Biochemist: The target is a helix-turn-helix transcriptional regulator from Lactobacillales: MNKYRVAELRKKRGWTQEVLAEKANITVRTIQRIENGTDVSLDTLASISNALLVPVSELFERIDEEAKEVEIMDMSKTAYSTEI

The starting antibody Fv, its heavy chain (HC) and light chain (LC) each numbered sequentially, is: VH: EVQLQESGPSLVKPSQTLSLTCSVTGDSITNNDWSWIRKFPGNKLEYMGYISDNGNTYYHPSLKSRISITRDTSKNQYYLQLNSVTTEDTATYYCASDSGDVWGAGTTVTVSS VL: DIVLTQSPATLSVTPGDSVSLSCRASQSVDSDLHWYQQKSHESPRLLIKYANELNSGIPSRFSGSGSGTDFTLSINSVETEDFGMYFCQQVYFQPLTFGGGTKLEIK

Structure prediction before any mutation:
Amino acid sequence: MNKYRVAELRKKRGWTQEVLAEKANITVRTIQRIENGTDVSLDTLASISNALLVPVSELFERIDEEAKEVEIMDMSKTAYSTEI
Amino acid sequence: EVQLQESGPSLVKPSQTLSLTCSVTGDSITNNDWSWIRKFPGNKLEYMGYISDNGNTYYHPSLKSRISITRDTSKNQYYLQLNSVTTEDTATYYCASDSGDVWGAGTTVTVSS
Amino acid sequence: DIVLTQSPATLSVTPGDSVSLSCRASQSVDSDLHWYQQKSHESPRLLIKYANELNSGIPSRFSGSGSGTDFTLSINSVETEDFGMYFCQQVYFQPLTFGGGTKLEIK
């Protein structure tokens, strides 16, 4: 079951579902179904992420964000991902 | 039970305005999105546009300069106005819920001089 | 505008046959495709919504499948009341568009 942050990201911009639908070139009905949890194709998620100007990865619900943000960086050699 | 019924003229002259009414019974028009669809001779269906539950509209780009969809919530009716008609606008016109669940019976409009 | 190509244009069958009707979209519409039946002198009747969801009150002999660009309406054991026109409609892109239809007729 997919959890999408579409409604959250849309509201943060002050957009109605109609505005997002127009920007994504998708019907309002499809946006409504996505925000109610309907599974959609990766291509549809890409269209929405492009309209929101975020990577597709940002559309998914974040779980354990602190555990996932640690990565290895060339300067510090500190991992930003999975190590912590 | 939701029911839709189209009404309006069956004959319109070229260059005139086609005006149709959809009367909705069994629910308030503020509870749904409502569309107009037409079927041309030869069985081609064309989605013309809708009016939403809060009064916002969408129009097919090819009709945008000449179409208007409006409503009167006190009469529970919504309307189609198509300006500057030609013989190519001859069709059967349907009102329908935008979901496609409920359709009117259709009204045939002929555009002829 | 998204073009929906329905095939065959006409399908002649005997009651009791099982049939499949094709709808092909010019680009992906995800699963946002509806199927309608229209009999002579009647308004369209919604059979299948969103590719595979059977509409309330529609007999279970009707089913839909597919996603993206290729969609199928299946009728298991055609009954005499099933003859008429069948249209697909995409509800993914504005403007919404219909296919040209398939006529199901008695052989």

Structural biologist: All the structures and outcomes here are computed predictions, not measurements.

Biochemist: The first step puts isoleucine in place of HC Ser99 and glutamate in place of LC Tyr50. What do the original residues touch?

Structural biologist: Ser99 grazes target Arg29, and Tyr50 rests against target Arg33. The variant ranks far worse than the starting design. It has no reliable pose, so contacts cannot explain the drop.

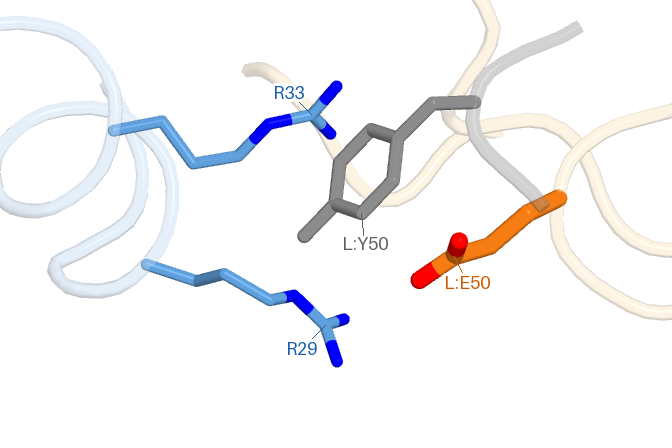
Glutamate in place of LC Tyr50 near target Arg29 and Arg33, with the old side chain gray, the new one orange and target residues blue. These views use one predicted model apiece and draw its polar contacts as dashes; the description keeps to bonds found in a majority of the models.

Biochemist: What about isoleucine in place of LC Tyr50, with aspartate in place of LC Tyr92?

Structural biologist: Tyr50 meets target Arg33, while Tyr92 lies against target Ile26, Thr30 and Thr44, hydrogen-bonds to Thr44, and pairs backbones with Thr27. The predicted effect is strongly negative, with no dependable placement. A small, charged aspartate probably cannot cover the same surface.

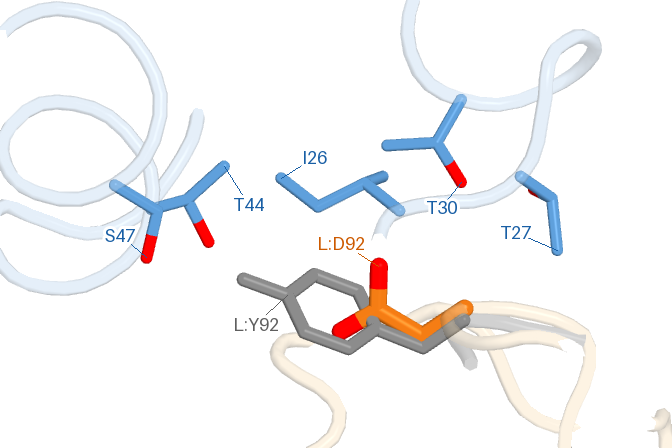
Aspartate in place of LC Tyr92, overlaid on the earlier pose, near target Ile26, Thr27, Thr30 and Thr44.

Biochemist: And leucine in place of both LC Tyr92 and HC Tyr50, which skims target Val28?

Structural biologist: That underperforms in silico. HC Leu50 makes no lasting contact. LC Leu92 keeps target Thr27 and Thr30 but loses Ile26 and Thr44, suggesting that the ring and hydroxyl matter. Neighboring contacts shift too, and LC Glu53 loses its salt bridge to target Arg33.

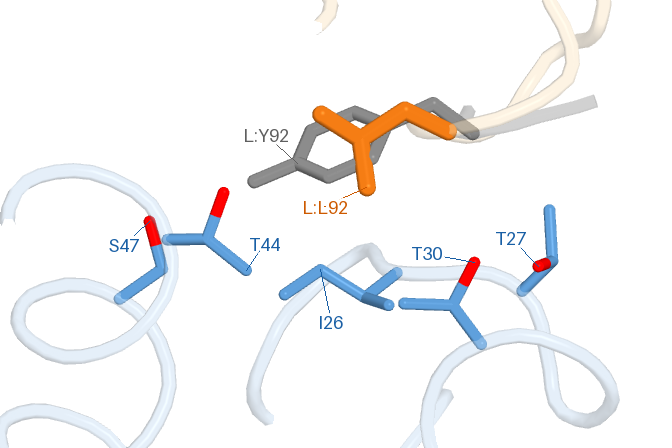
Leucine in place of LC Tyr92, near target Ile26, Thr27, Thr30 and Thr44.

Biochemist: Next come lysine in place of HC Asn54 and glutamine in place of LC Phe93.

Structural biologist: Asn54 brushes target Glu18, and Phe93 leans on target Asn25. This is expected to be a much stronger binder and becomes the working design. Gln93 stays against Asn25 and hydrogen-bonds to its backbone, which phenylalanine's ring cannot do. Lys54 has no persistent contact, so the amide is the likelier cause, though the mutations are not separated.

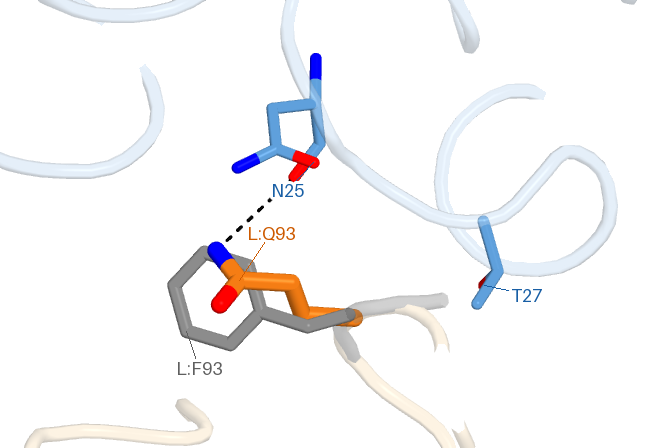
Glutamine in place of LC Phe93, near target Asn25 and Thr27.

Biochemist: How about phenylalanine in place of LC Tyr50, beside target Arg33, and serine in place of LC Tyr92, on the target's Ile26 patch?

Structural biologist: The pair scores far below the working design and yields no trustworthy pose. Phenylalanine removes only a hydroxyl, whereas serine removes a whole ring, so I suspect position 92.

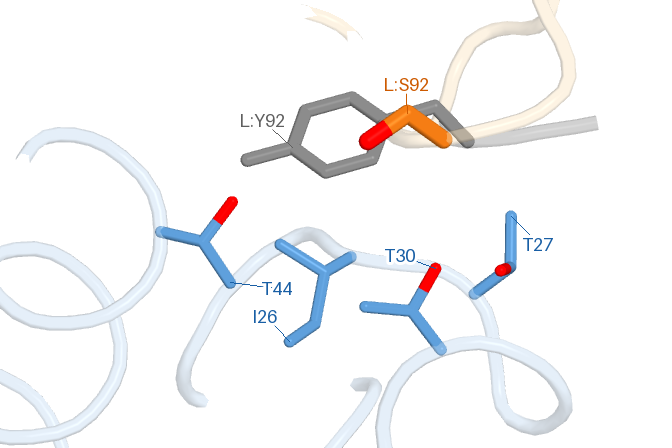
Serine in place of LC Tyr92, near target Ile26, Thr27, Thr30 and Thr44.

Biochemist: LC Gln94 and Leu96 now only graze target Thr27. What happens with arginine in place of Gln94 and glycine in place of Leu96?

Structural biologist: The design ranks much worse. Arg94 forms a salt bridge with target Glu18, but Gly96 has no stable contact, LC Tyr92 leaves target Thr30, and LC Gln93 loses its hydrogen bond. Flexible glycine may loosen this loop, CDR-L3, more than a salt bridge can repay.

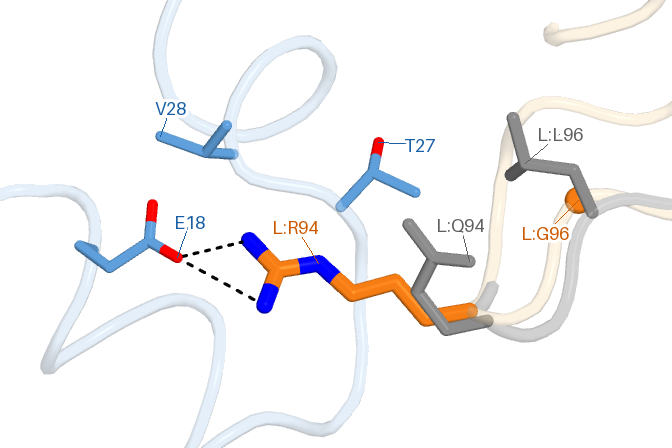
Arginine in place of LC Gln94 and glycine in place of LC Leu96, near target Glu18, Thr27 and Val28.

Biochemist: Now take isoleucine in place of HC Ser52 and arginine in place of LC Glu53.

Structural biologist: Ser52 has no regular partner, and Glu53 pairs with target Arg33. This underperforms badly in silico, and the binding pose is uncertain. Bringing a positive charge toward Arg33 plausibly causes repulsion.

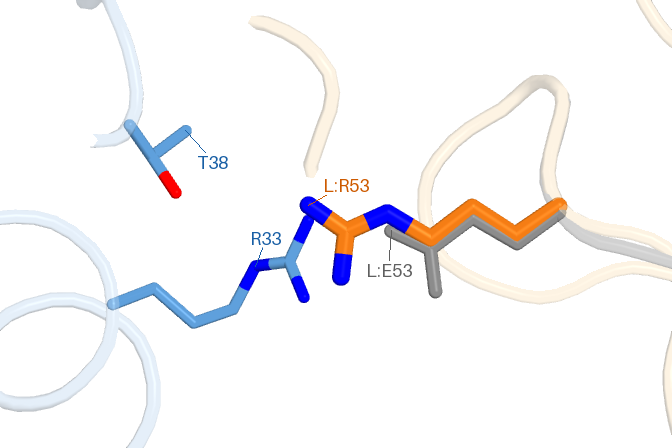
Arginine in place of LC Glu53, overlaid on the earlier pose, near target Arg33 and Thr38.

Biochemist: What of tyrosine in place of LC Asp30, with isoleucine in place of LC Val91?

Structural biologist: Asp30 nestles against target Val40 and Ser41, hydrogen-bonding to Thr44 and to Ser41's side chain and backbone. Val91's backbone bonds to target Thr27. The variant is expected to be a far weaker binder, without a credible pose. A bulky ring probably cannot reproduce the carboxylate's compact network.

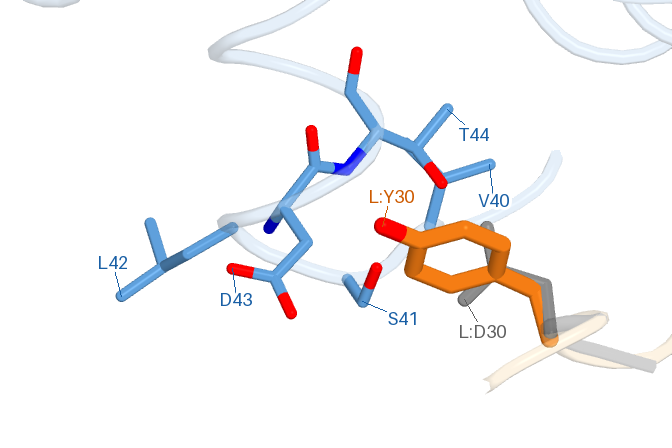
Tyrosine in place of LC Asp30, overlaid on the earlier pose, near target Val40, Ser41 and Thr44.

Biochemist: Suppose we have arginine in place of HC Asn56, which lacks a steady contact, and aspartate in place of LC Glu53, the partner of target Arg33.

Structural biologist: It ranks about level, so the working design stays. Arg56 reaches target Glu18 without forming a salt bridge, and the shorter Asp53 lets go of Arg33. Either the changes cancel or neither matters much.

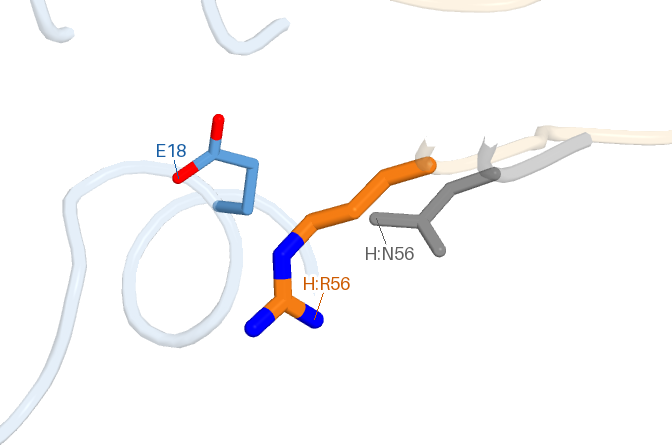
Arginine in place of HC Asn56, near target Glu18.

Biochemist: Then aspartate in place of HC Ser99, and glutamate in place of LC Val91?

Structural biologist: Ser99 has no consistent contact by now, and Val91 bonds to target Thr27 through its backbone. The predicted effect is positive, and both mutations join the working design. Glu91 keeps that bond, adds a backbone bond to target Thr30, and lies along target Arg29 in a salt bridge. Asp99 only skims Arg29, but neighboring HC Asp98 now pairs with it. Extra negative charge seems to suit this arginine.

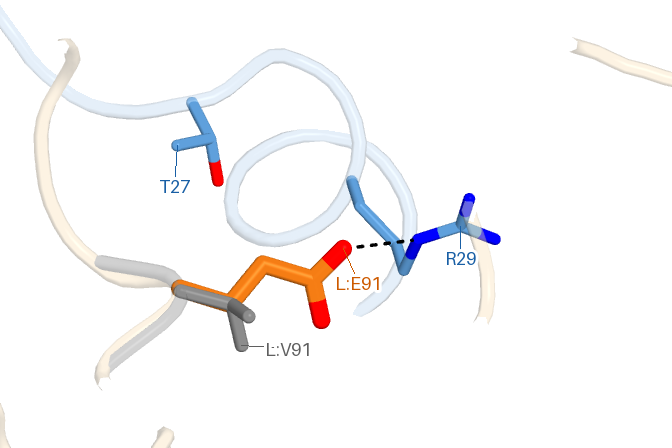
Glutamate in place of LC Val91, near target Thr27 and Arg29.

Biochemist: Consider arginine in place of LC Tyr92, with leucine in place of LC Gln94.

Structural biologist: Tyr92 covers target Ile26, Thr30 and Thr44, and Gln94 again sits against target Thr27. The variant scores below the working design. Arg92 keeps Ile26 and the hydrogen bonds but no longer lies against the threonines, Leu94 hardly reaches Thr27, and LC Gln93 loses its hydrogen bond. A flexible chain apparently substitutes poorly for the flat ring.

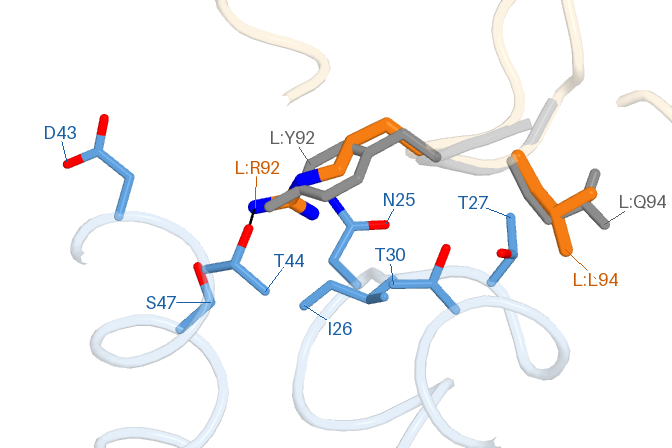
Arginine in place of LC Tyr92 and leucine in place of LC Gln94, near target Ile26, Thr27, Thr30 and Thr44.

Biochemist: LC Asp32 hydrogen-bonds to target Thr30, and LC Glu91 pairs with target Arg29. How do asparagine in place of Asp32 and tyrosine in place of Glu91 fare?

Structural biologist: They rank far worse, and no convincing pose emerges. Both remove negative charge near the target's arginines, a likely cost, and the ring may also crowd the site.

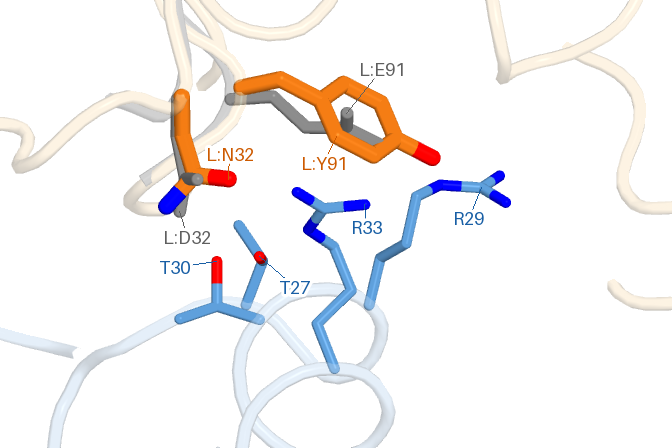
Tyrosine in place of LC Glu91 and asparagine in place of LC Asp32, overlaid on the earlier pose, near target Arg29, Thr30 and Arg33.

Biochemist: And serine in place of LC Asp30, which holds target Ser41 and Thr44, plus leucine in place of LC Tyr50, against target Arg33?

Structural biologist: The predicted effect is large and negative. Leu50 still touches Arg33, which trades LC Glu53 for LC Asp32 and Glu91 as salt-bridge partners. Ser30 only brushes target Val40, Ser41 and Thr44, so the missing hydrogen bonds are the likelier explanation.

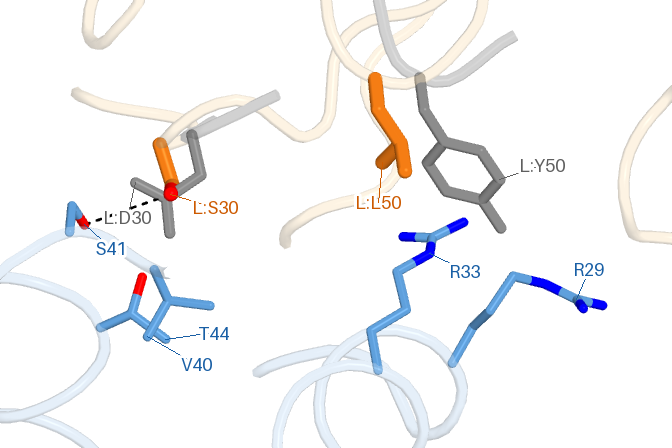
Serine in place of LC Asp30 and leucine in place of LC Tyr50, near target Arg33, Val40, Ser41 and Thr44.

Biochemist: What follows from isoleucine in place of HC Asp98 and histidine in place of LC Tyr50?

Structural biologist: Asp98 pairs with target Arg29, and Tyr50 flanks target Arg33. The ranking is essentially unchanged, and neither mutation is kept. Ile98 rests against Arg29, while His50 touches and hydrogen-bonds to Arg33, which also pairs with LC Asp32. These contacts may offset the lost salt bridge.

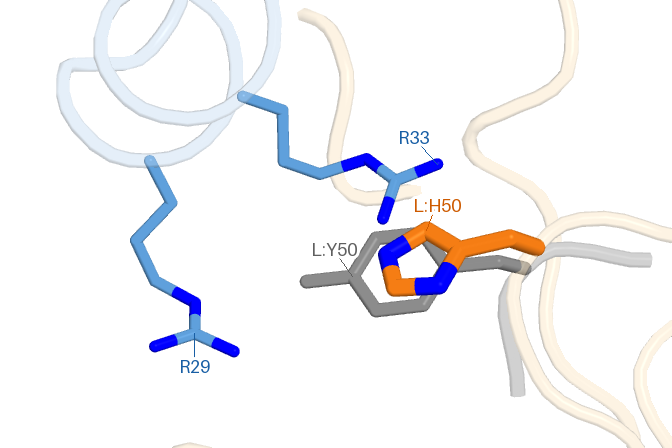
Histidine in place of LC Tyr50, near target Arg29 and Arg33.

Biochemist: What about tyrosine in place of that same HC Asp98, with glutamate in place of LC Asp32, which bonds to target Thr30?

Structural biologist: This outperforms the working design in silico and replaces it. Glu32 keeps the hydrogen bond, lies against target Thr30 and Arg33, and forms a salt bridge with Arg33, probably helped by its extra length. Tyr98 rests on target Arg29, and aromatic rings often suit arginine. LC Glu53 and Glu91 lose their salt bridges, so the added packing seems to compensate.

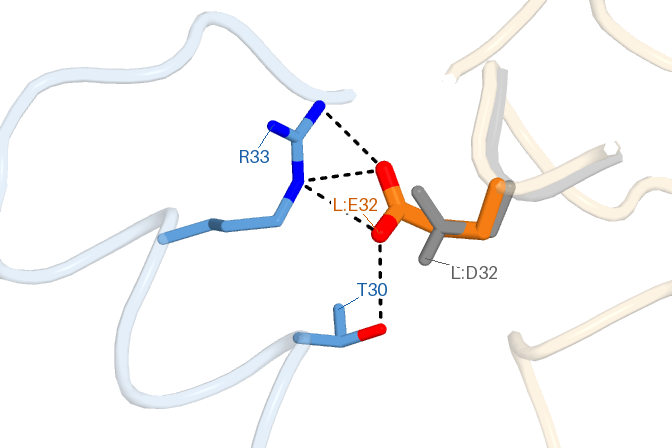
Glutamate in place of LC Asp32, near target Thr30 and Arg33.

Biochemist: Now glutamate in place of HC Tyr98, beside target Arg29, and proline in place of LC Gln94, beside target Thr27.

Structural biologist: That is expected to be a weaker binder. Glu98 forms a salt bridge with Arg29, and Pro94 touches target Ile26 and Thr27, so the contacts offer no clear explanation. Perhaps the ring is worth more than another acid, or proline strains the loop.

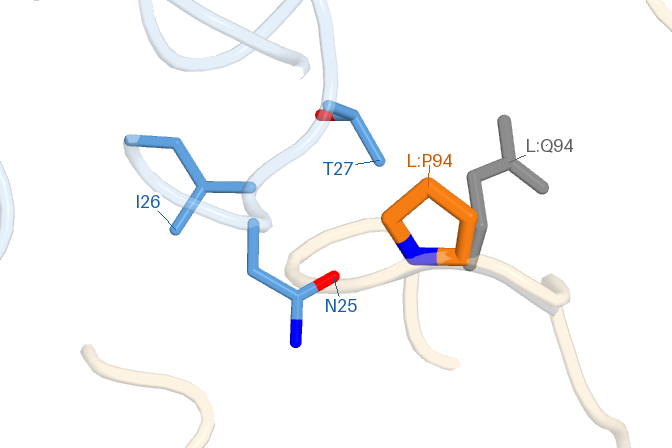
Proline in place of LC Gln94, near target Asn25, Ile26 and Thr27.

Biochemist: How about proline in place of HC Tyr58 and methionine in place of LC Tyr50?

Structural biologist: Tyr58 grazes target Glu18 and Val28, while Tyr50 adjoins target Arg33. The variant scores on a par with the working design, which stands. Pro58 makes no lasting contact, and Met50 stays against Arg33. LC Glu91 swaps its bond to target Thr30 for a salt bridge with Arg33. Position 50 apparently can do without a ring.

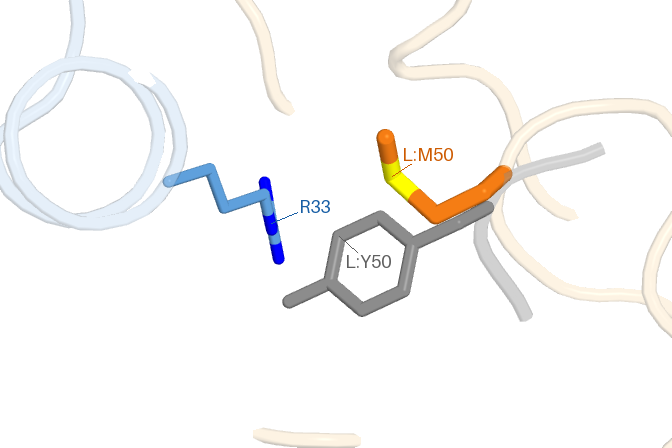
Methionine in place of LC Tyr50, near target Arg33.

Biochemist: And aspartate in place of LC Glu32, with lysine in place of LC Tyr50?

Structural biologist: Both originals lie against target Arg33, and Glu32 also touches target Thr30. This ranks far worse. Asp32 retains the hydrogen bond and salt bridge but loses the packing, while Lys50 sets a positive charge beside Arg33. Both probably hurt, despite LC Glu91 now pairing with that arginine.

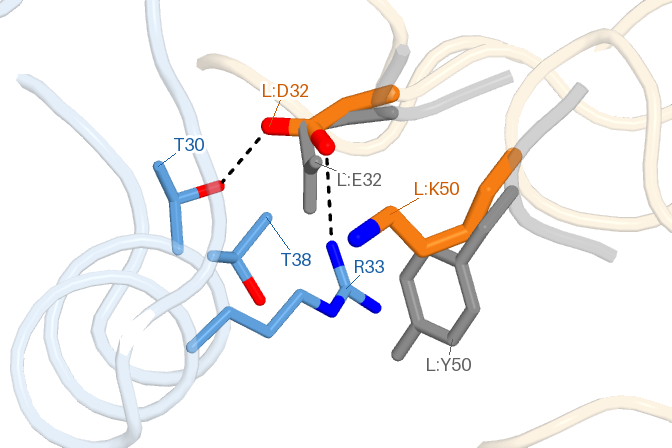
Aspartate in place of LC Glu32 and lysine in place of LC Tyr50, near target Thr30, Arg33 and Thr38.

Biochemist: Which design comes out best overall?

Structural biologist: The one carrying HC Lys54, Tyr98 and Asp99 with LC Glu32, Glu91 and Gln93. It ranks far better than the start, with a confidently predicted interface: VH: EVQLQESGPSLVKPSQTLSLTCSVTGDSITNNDWSWIRKFPGNKLEYMGYISDKGNTYYHPSLKSRISITRDTSKNQYYLQLNSVTTEDTATYYCASYDGDVWGAGTTVTVSS VL: DIVLTQSPATLSVTPGDSVSLSCRASQSVDSELHWYQQKSHESPRLLIKYANELNSGIPSRFSGSGSGTDFTLSINSVETEDFGMYFCQQEYQQPLTFGGGTKLEIK

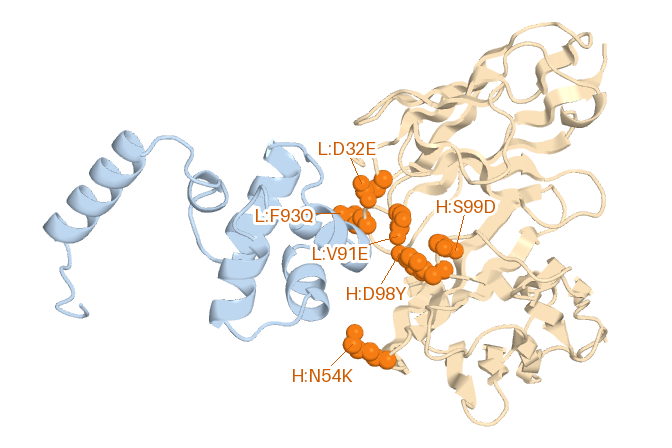
The whole final complex, with the target pale blue, the binder pale orange and side chains that differ from the start as orange spheres.

Biochemist: So what does this target want from a binder?

Structural biologist: Mutations came in pairs, so individual roles are inferred, but the predictions favor acids and packing around the target's helical arginines. Target Arg29 takes a salt bridge from HC Asp33 and packing from HC Tyr98 and LC Glu91. Target Arg33 suits a long acid at LC 32 and an uncharged neighbor at LC 50, where tyrosine serves and histidine or methionine seems tolerated.

Along the target's Asn25 to Thr27 loop, they favor glutamines at LC 93 and 94, backbone hydrogen bonds from LC 91 and 92, and a tyrosine at LC 92 spanning target Ile26, Thr30 and Thr44. Target Ser41 and Thr44 suit the compact carboxylate of LC Asp30.

They disfavor replacing LC Tyr92 or Asp30, removing the acids at LC 32 and 91 together, putting positive charge near target Arg33, and giving up CDR-L3 contacts for a peripheral salt bridge.